Scientist: The target is a phage head-tail adapter protein from bacteria. Its binding site spans strands and neighbouring loops, and our design is a 79-residue helical minibinder.

Target sequence: MLAISQNYKRPKTGGAELRTPVFFYAYVPNNGPFPGESQEKILHKAMAEVYNPSMKDWELLNTKNTKRAVTINIRDPLNEYQPSNKHIVELQDFHFLDEKEKFIRWNIIDVQPNPKDSRFIKIILGVTS

Starting binder: SLSEERKRRLKRLLRELKRVFREFEENASPKSVEFFRKMIEFLEEFGLKNMPKMSPEEQEGVLDYAERVLRRMKKLMRQ

Colleague: Structures and binding outcomes here are all computed, not measured. Binder helix 2 lies against target F23, F94 and F103, while helix 3 reaches target R19, M47 and R75.

Scientist: Binder E58, in helix 3, touches target M47 and R75. Does E58M make the binder stick better?

Colleague: No, predicted binding is worse. Methionine contacts target L18 and M47 but leaves R75, suggesting that an acid beside that arginine matters.

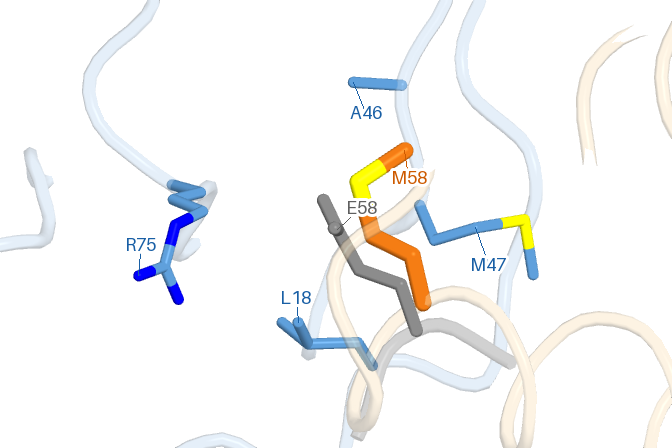
E58M is shown with target L18, M47 and R75, with the old side chain gray, the new one orange and target residues blue. Here and below, any dashes link polar atoms that lie close in one sampled model; some don't hold up in repeat predictions, and the text doesn't count them.

Scientist: Binder D64, also in helix 3, forms a salt bridge with target R19. What happens with E58Y plus D64N?

Colleague: Predicted binding drops sharply. Tyrosine adds target L18 and A46, while asparagine only grazes R19. Removing two acids that face arginines probably outweighs the extra packing.

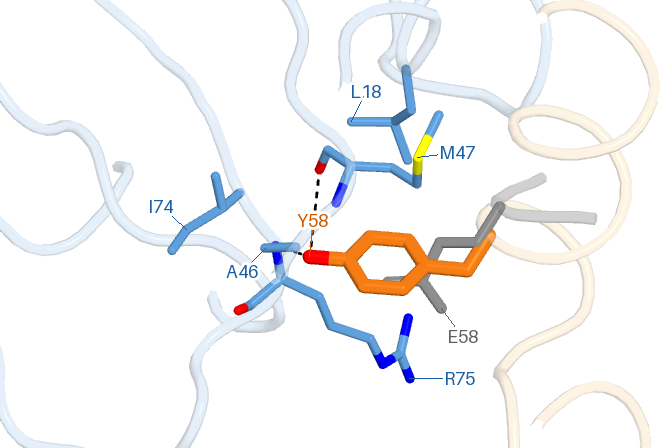
E58Y is shown with target L18, A46, M47 and R75.

Scientist: In helix 3, R72 touches target F94, and M77 has no steady partner. Does R72H with M77I raise, lower or preserve binding?

Colleague: It raises predicted binding, so this becomes the working design. Histidine keeps F94, isoleucine makes no lasting contact, and binder F42 gains target M47. These contacts don't clearly explain the gain.

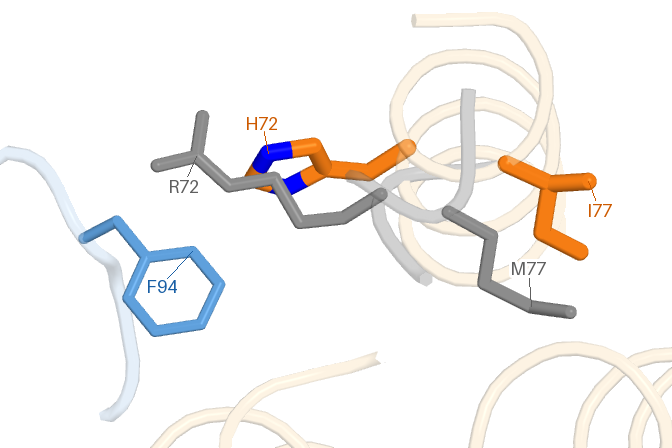
R72H and M77I are shown with target F94.

Scientist: F42, in helix 2, touches target P21, F23, K45 and M47. R68, in helix 3, hydrogen-bonds to target R19's backbone. How does F42Y with R68K affect complex formation?

Colleague: It is predicted to be strongly disfavoured, with no reliable placement of the binder. The added hydroxyl may fit poorly, or lysine may not reproduce arginine's hydrogen bonding.

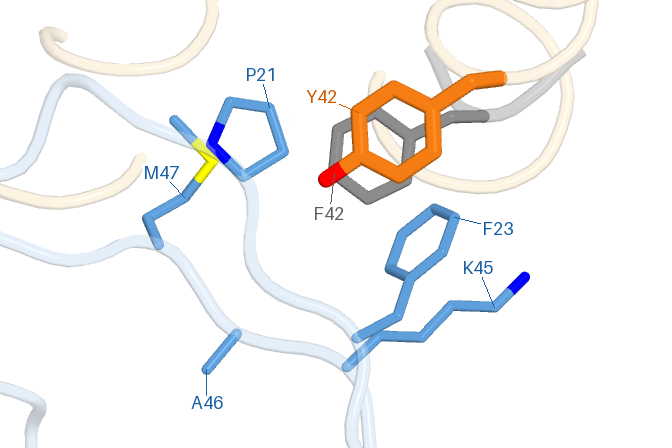
F42Y is shown with target P21, F23, K45 and M47.

Scientist: Binder E58 now rests against target R75. Verdict on E58D?

Colleague: Very detrimental in the prediction, although aspartate forms a salt bridge with R75. Its shorter reach may matter, but the contacts leave the loss unexplained.

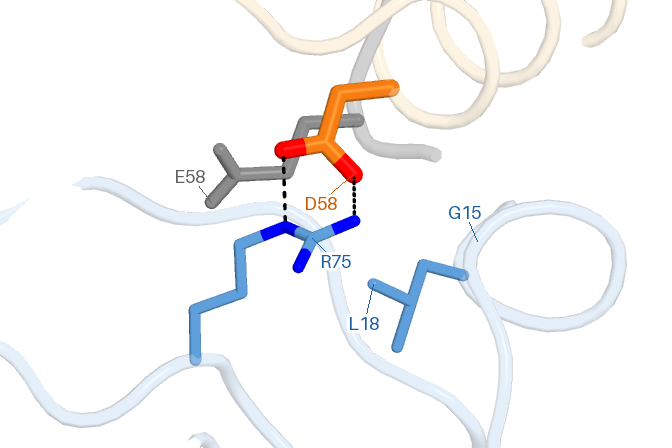
E58D is shown with target G15, L18 and R75.

Scientist: M39, in helix 2, touches target F94. Does M39R with E58R retain less affinity than the working design?

Colleague: Yes, far less is predicted, and no dependable complex emerges. One arginine would face a hydrophobic patch and the other target R75's positive charge, so either could hurt.

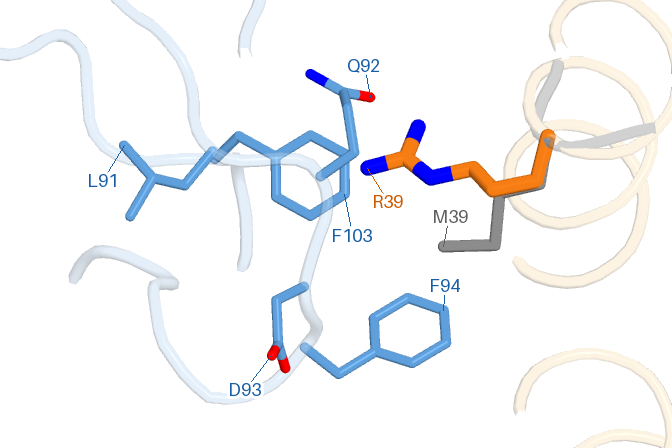
M39R is overlaid on the earlier design's pose, with target D93, F94 and F103.

Scientist: F35, in helix 2, currently touches target F94. Does F35V improve binding?

Colleague: Yes, predicted binding improves, and the substitution stays. Valine meets target L97 and F103, binder M39 gains target D93 and F103, and binder R68 forms a salt bridge with D93. A smaller side chain may let its neighbours settle closer.

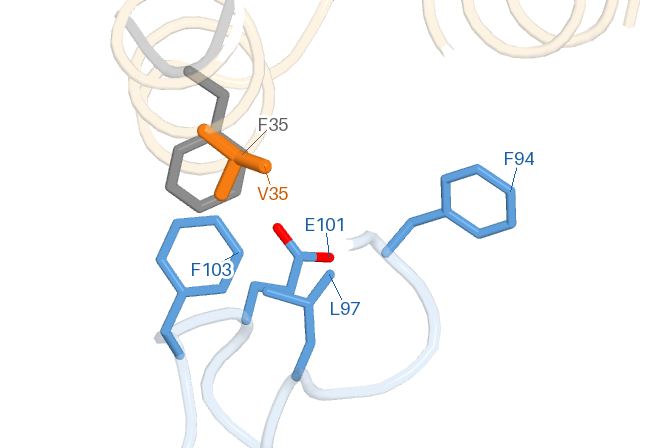
F35V is shown with target F94, L97 and F103.

Scientist: Binder E58 now only brushes target L18, M47 and R75. What happens with E58D here?

Colleague: Predicted binding falls steeply. Aspartate again pairs with R75, so that salt bridge apparently cannot replace what the longer glutamate provides.

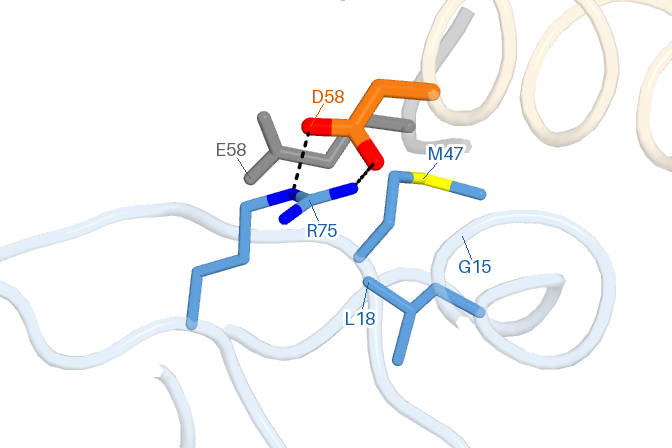
E58D is shown with target L18, M47 and R75.

Scientist: In helix 3, E57 grazes target L18, and H72 touches target F94. Does E57V with H72V raise, lower or preserve binding?

Colleague: It roughly preserves predicted binding, and neither is kept. V57 packs against target L18, and V72 against target Y8 and F94. The added hydrophobic contact seems to bring little.

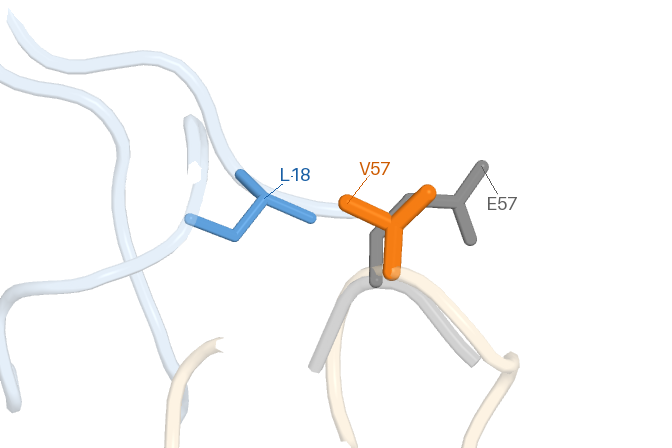
E57V is shown with target L18.

Scientist: Binder R68 engages target R19 and D93, while E58 remains in light contact. How does E58L with R68Q affect complex formation?

Colleague: It is predicted to be heavily disfavoured. Leucine touches target M47, but glutamine finds no steady partner. Losing R68's interactions, E58's charge, or both could explain it.

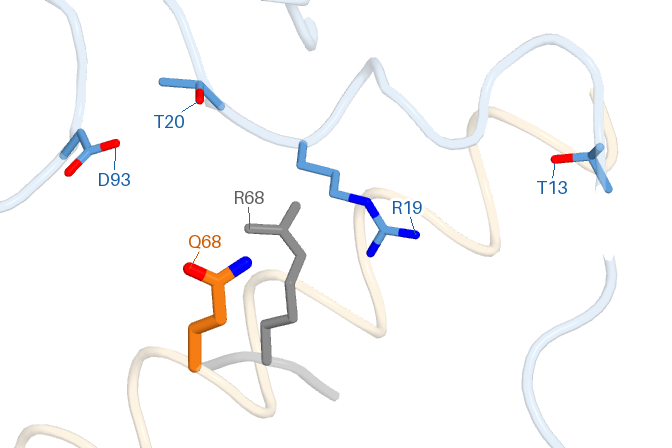
R68Q is shown with target R19, T20 and D93.

Scientist: In helix 2, S32 skims target E101, and M51 makes no steady contact. Verdict on S32M with M51F?

Colleague: About neutral in the prediction, so the working design stands. Methionine leans on E101, while phenylalanine finds no partner. Both positions look peripheral.

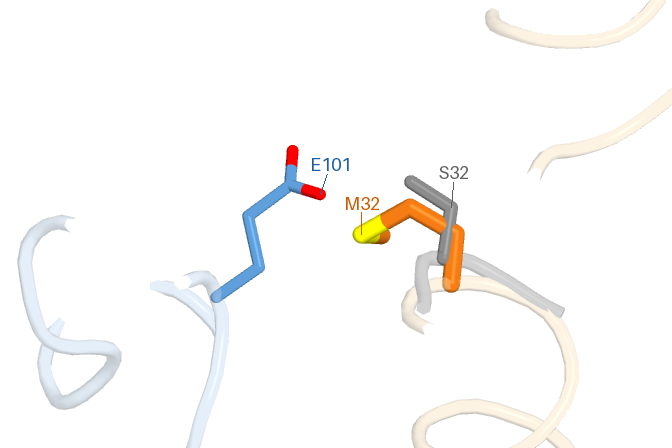
S32M is shown with target E101.

Scientist: Binder H72 sits against target F94. Does the H72M candidate retain less affinity?

Colleague: No, predicted affinity is about the same, and histidine stays. Methionine also touches F94, which seems to accept varied partners.

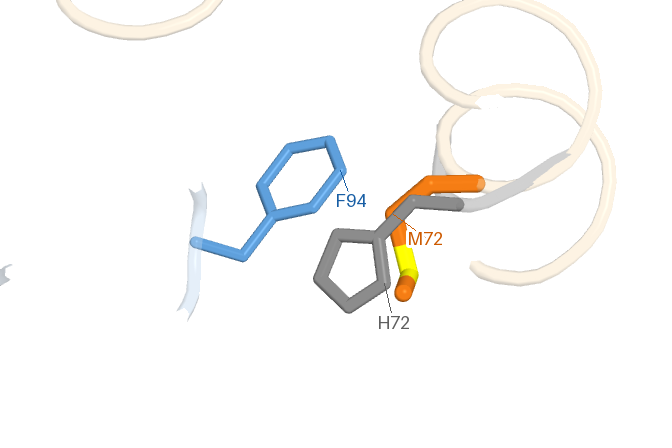
H72M is shown with target F94.

Scientist: With binder E58 lightly engaged and H72 on target F94, does E58W plus H72I stick better?

Colleague: No, predicted binding is far worse. Tryptophan contacts target A46 and M47, and isoleucine keeps F94. Position 72's earlier tolerance points toward the lost glutamate, though this pair cannot prove it.

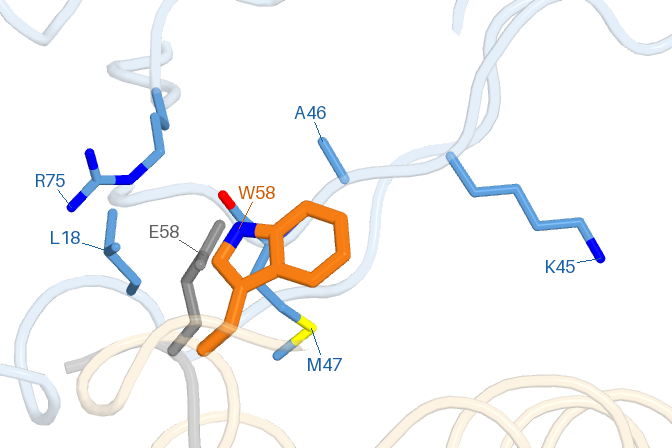
E58W is shown with target A46, M47 and R75.

Scientist: K38, in helix 2, touches target F103. G61, in helix 3, grazes target A16, L18, R19 and M47. What happens with K38N and G61L?

Colleague: Predicted binding goes far down. Asparagine only brushes target F23, while leucine presses on target A16 through R19. The binder shifts, and its D64 loses the salt bridge to R19, perhaps because leucine needs too much room.

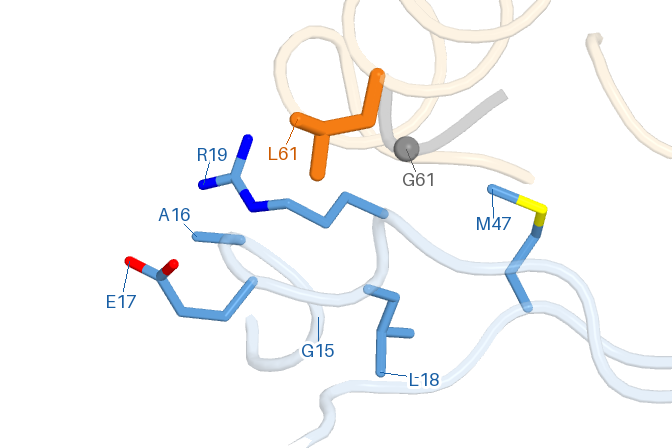
G61L is shown with target A16, E17, L18 and R19.

Scientist: In helix 2, K31 touches target E101, and P52 lacks a steady contact. Does K31S with P52A raise, lower or preserve binding?

Colleague: Predicted binding is roughly preserved, and neither carries forward. Serine skims target K100 through K102, and alanine has no partner. A new hydrogen bond from binder S29 to E101 may compensate.

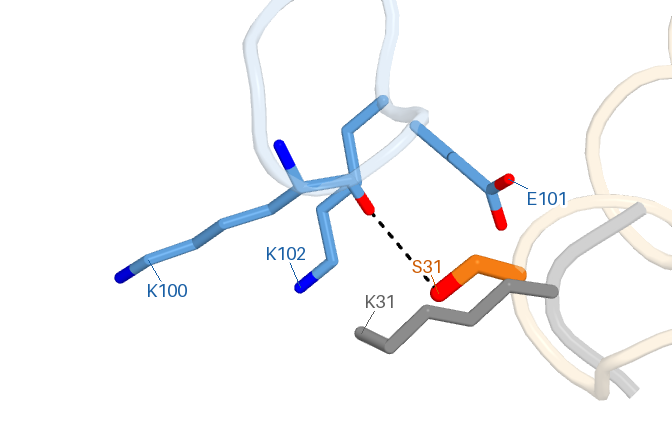
K31S is shown with target K100, E101 and K102.

Scientist: F36, in helix 2, now has no stable contact, and binder loop residue S55 grazes target R75. How does F36V with S55L affect complex formation?

Colleague: It is predicted to be favoured, and both join the working design. Valine reaches target F94, and leucine covers target R75 and F120. Binder K53's backbone also hydrogen-bonds to R75, and binder E57 pairs with target R119. Closer packing at either end could explain the gain.

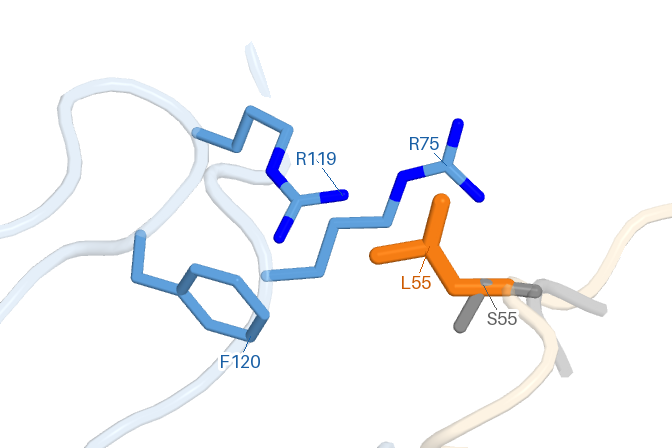
S55L is shown with target R75, R119 and F120.

Scientist: Binder K38 now brushes target Q92 and F103, and E58 has a salt bridge to target R75. Does K38R with E58D retain less affinity?

Colleague: Yes, less is predicted. Arginine gains a hydrogen bond to target Y25 and a salt bridge to target E90, and aspartate still pairs with R75. However, the recent K53 bond and the contacts with target F120 and R119 disappear, possibly because the shorter acid rearranges that end.

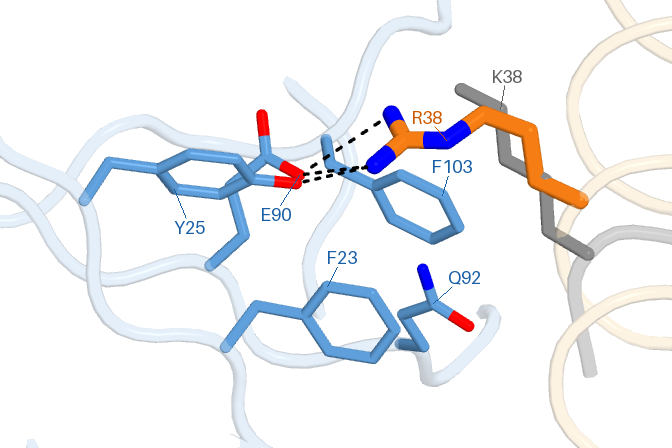
K38R is shown with target Y25, E90 and F103.

Scientist: Which candidate is best overall?

Colleague: The one carrying F35V, F36V, S55L, R72H and M77I. It is predicted to bind far better than the start, with a confidently modelled interface.

Final binder: SLSEERKRRLKRLLRELKRVFREFEENASPKSVEVVRKMIEFLEEFGLKNMPKMLPEEQEGVLDYAERVLRHMKKLIRQ

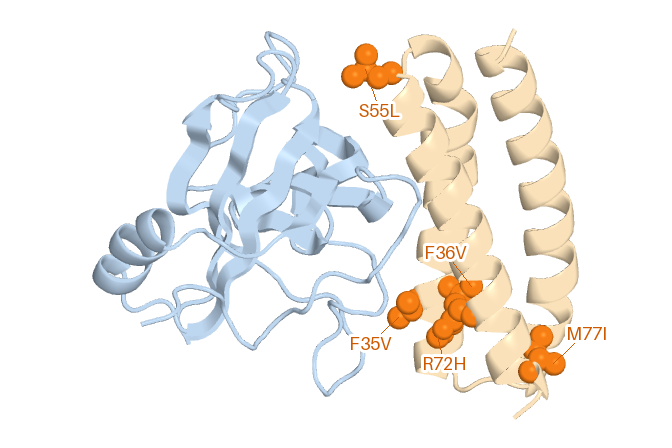
The final complex shows the target in pale blue and the binder in pale orange, with side chains changed from the start as orange spheres.

Scientist: What does this target want from a binder?

Colleague: The predictions favour hydrophobic side chains against target F94, L97 and F103: compact valines at binder 35 and 36, beside M39. Leucine at binder 55 suits target R75 and F120, although of the retained substitutions only F35V is tested alone. Binder F42 and Y65 supply aromatic packing around target P21, while position 72 seems tolerant.

They also favour keeping binder E58 by target R75, binder D64 by target R19, and binder R68 between R19's backbone and target D93. Avoid replacing E58, even with aspartate. Paired substitutions further caution against bulk at binder 61, positive charge at 39, and changes to F42 or R68.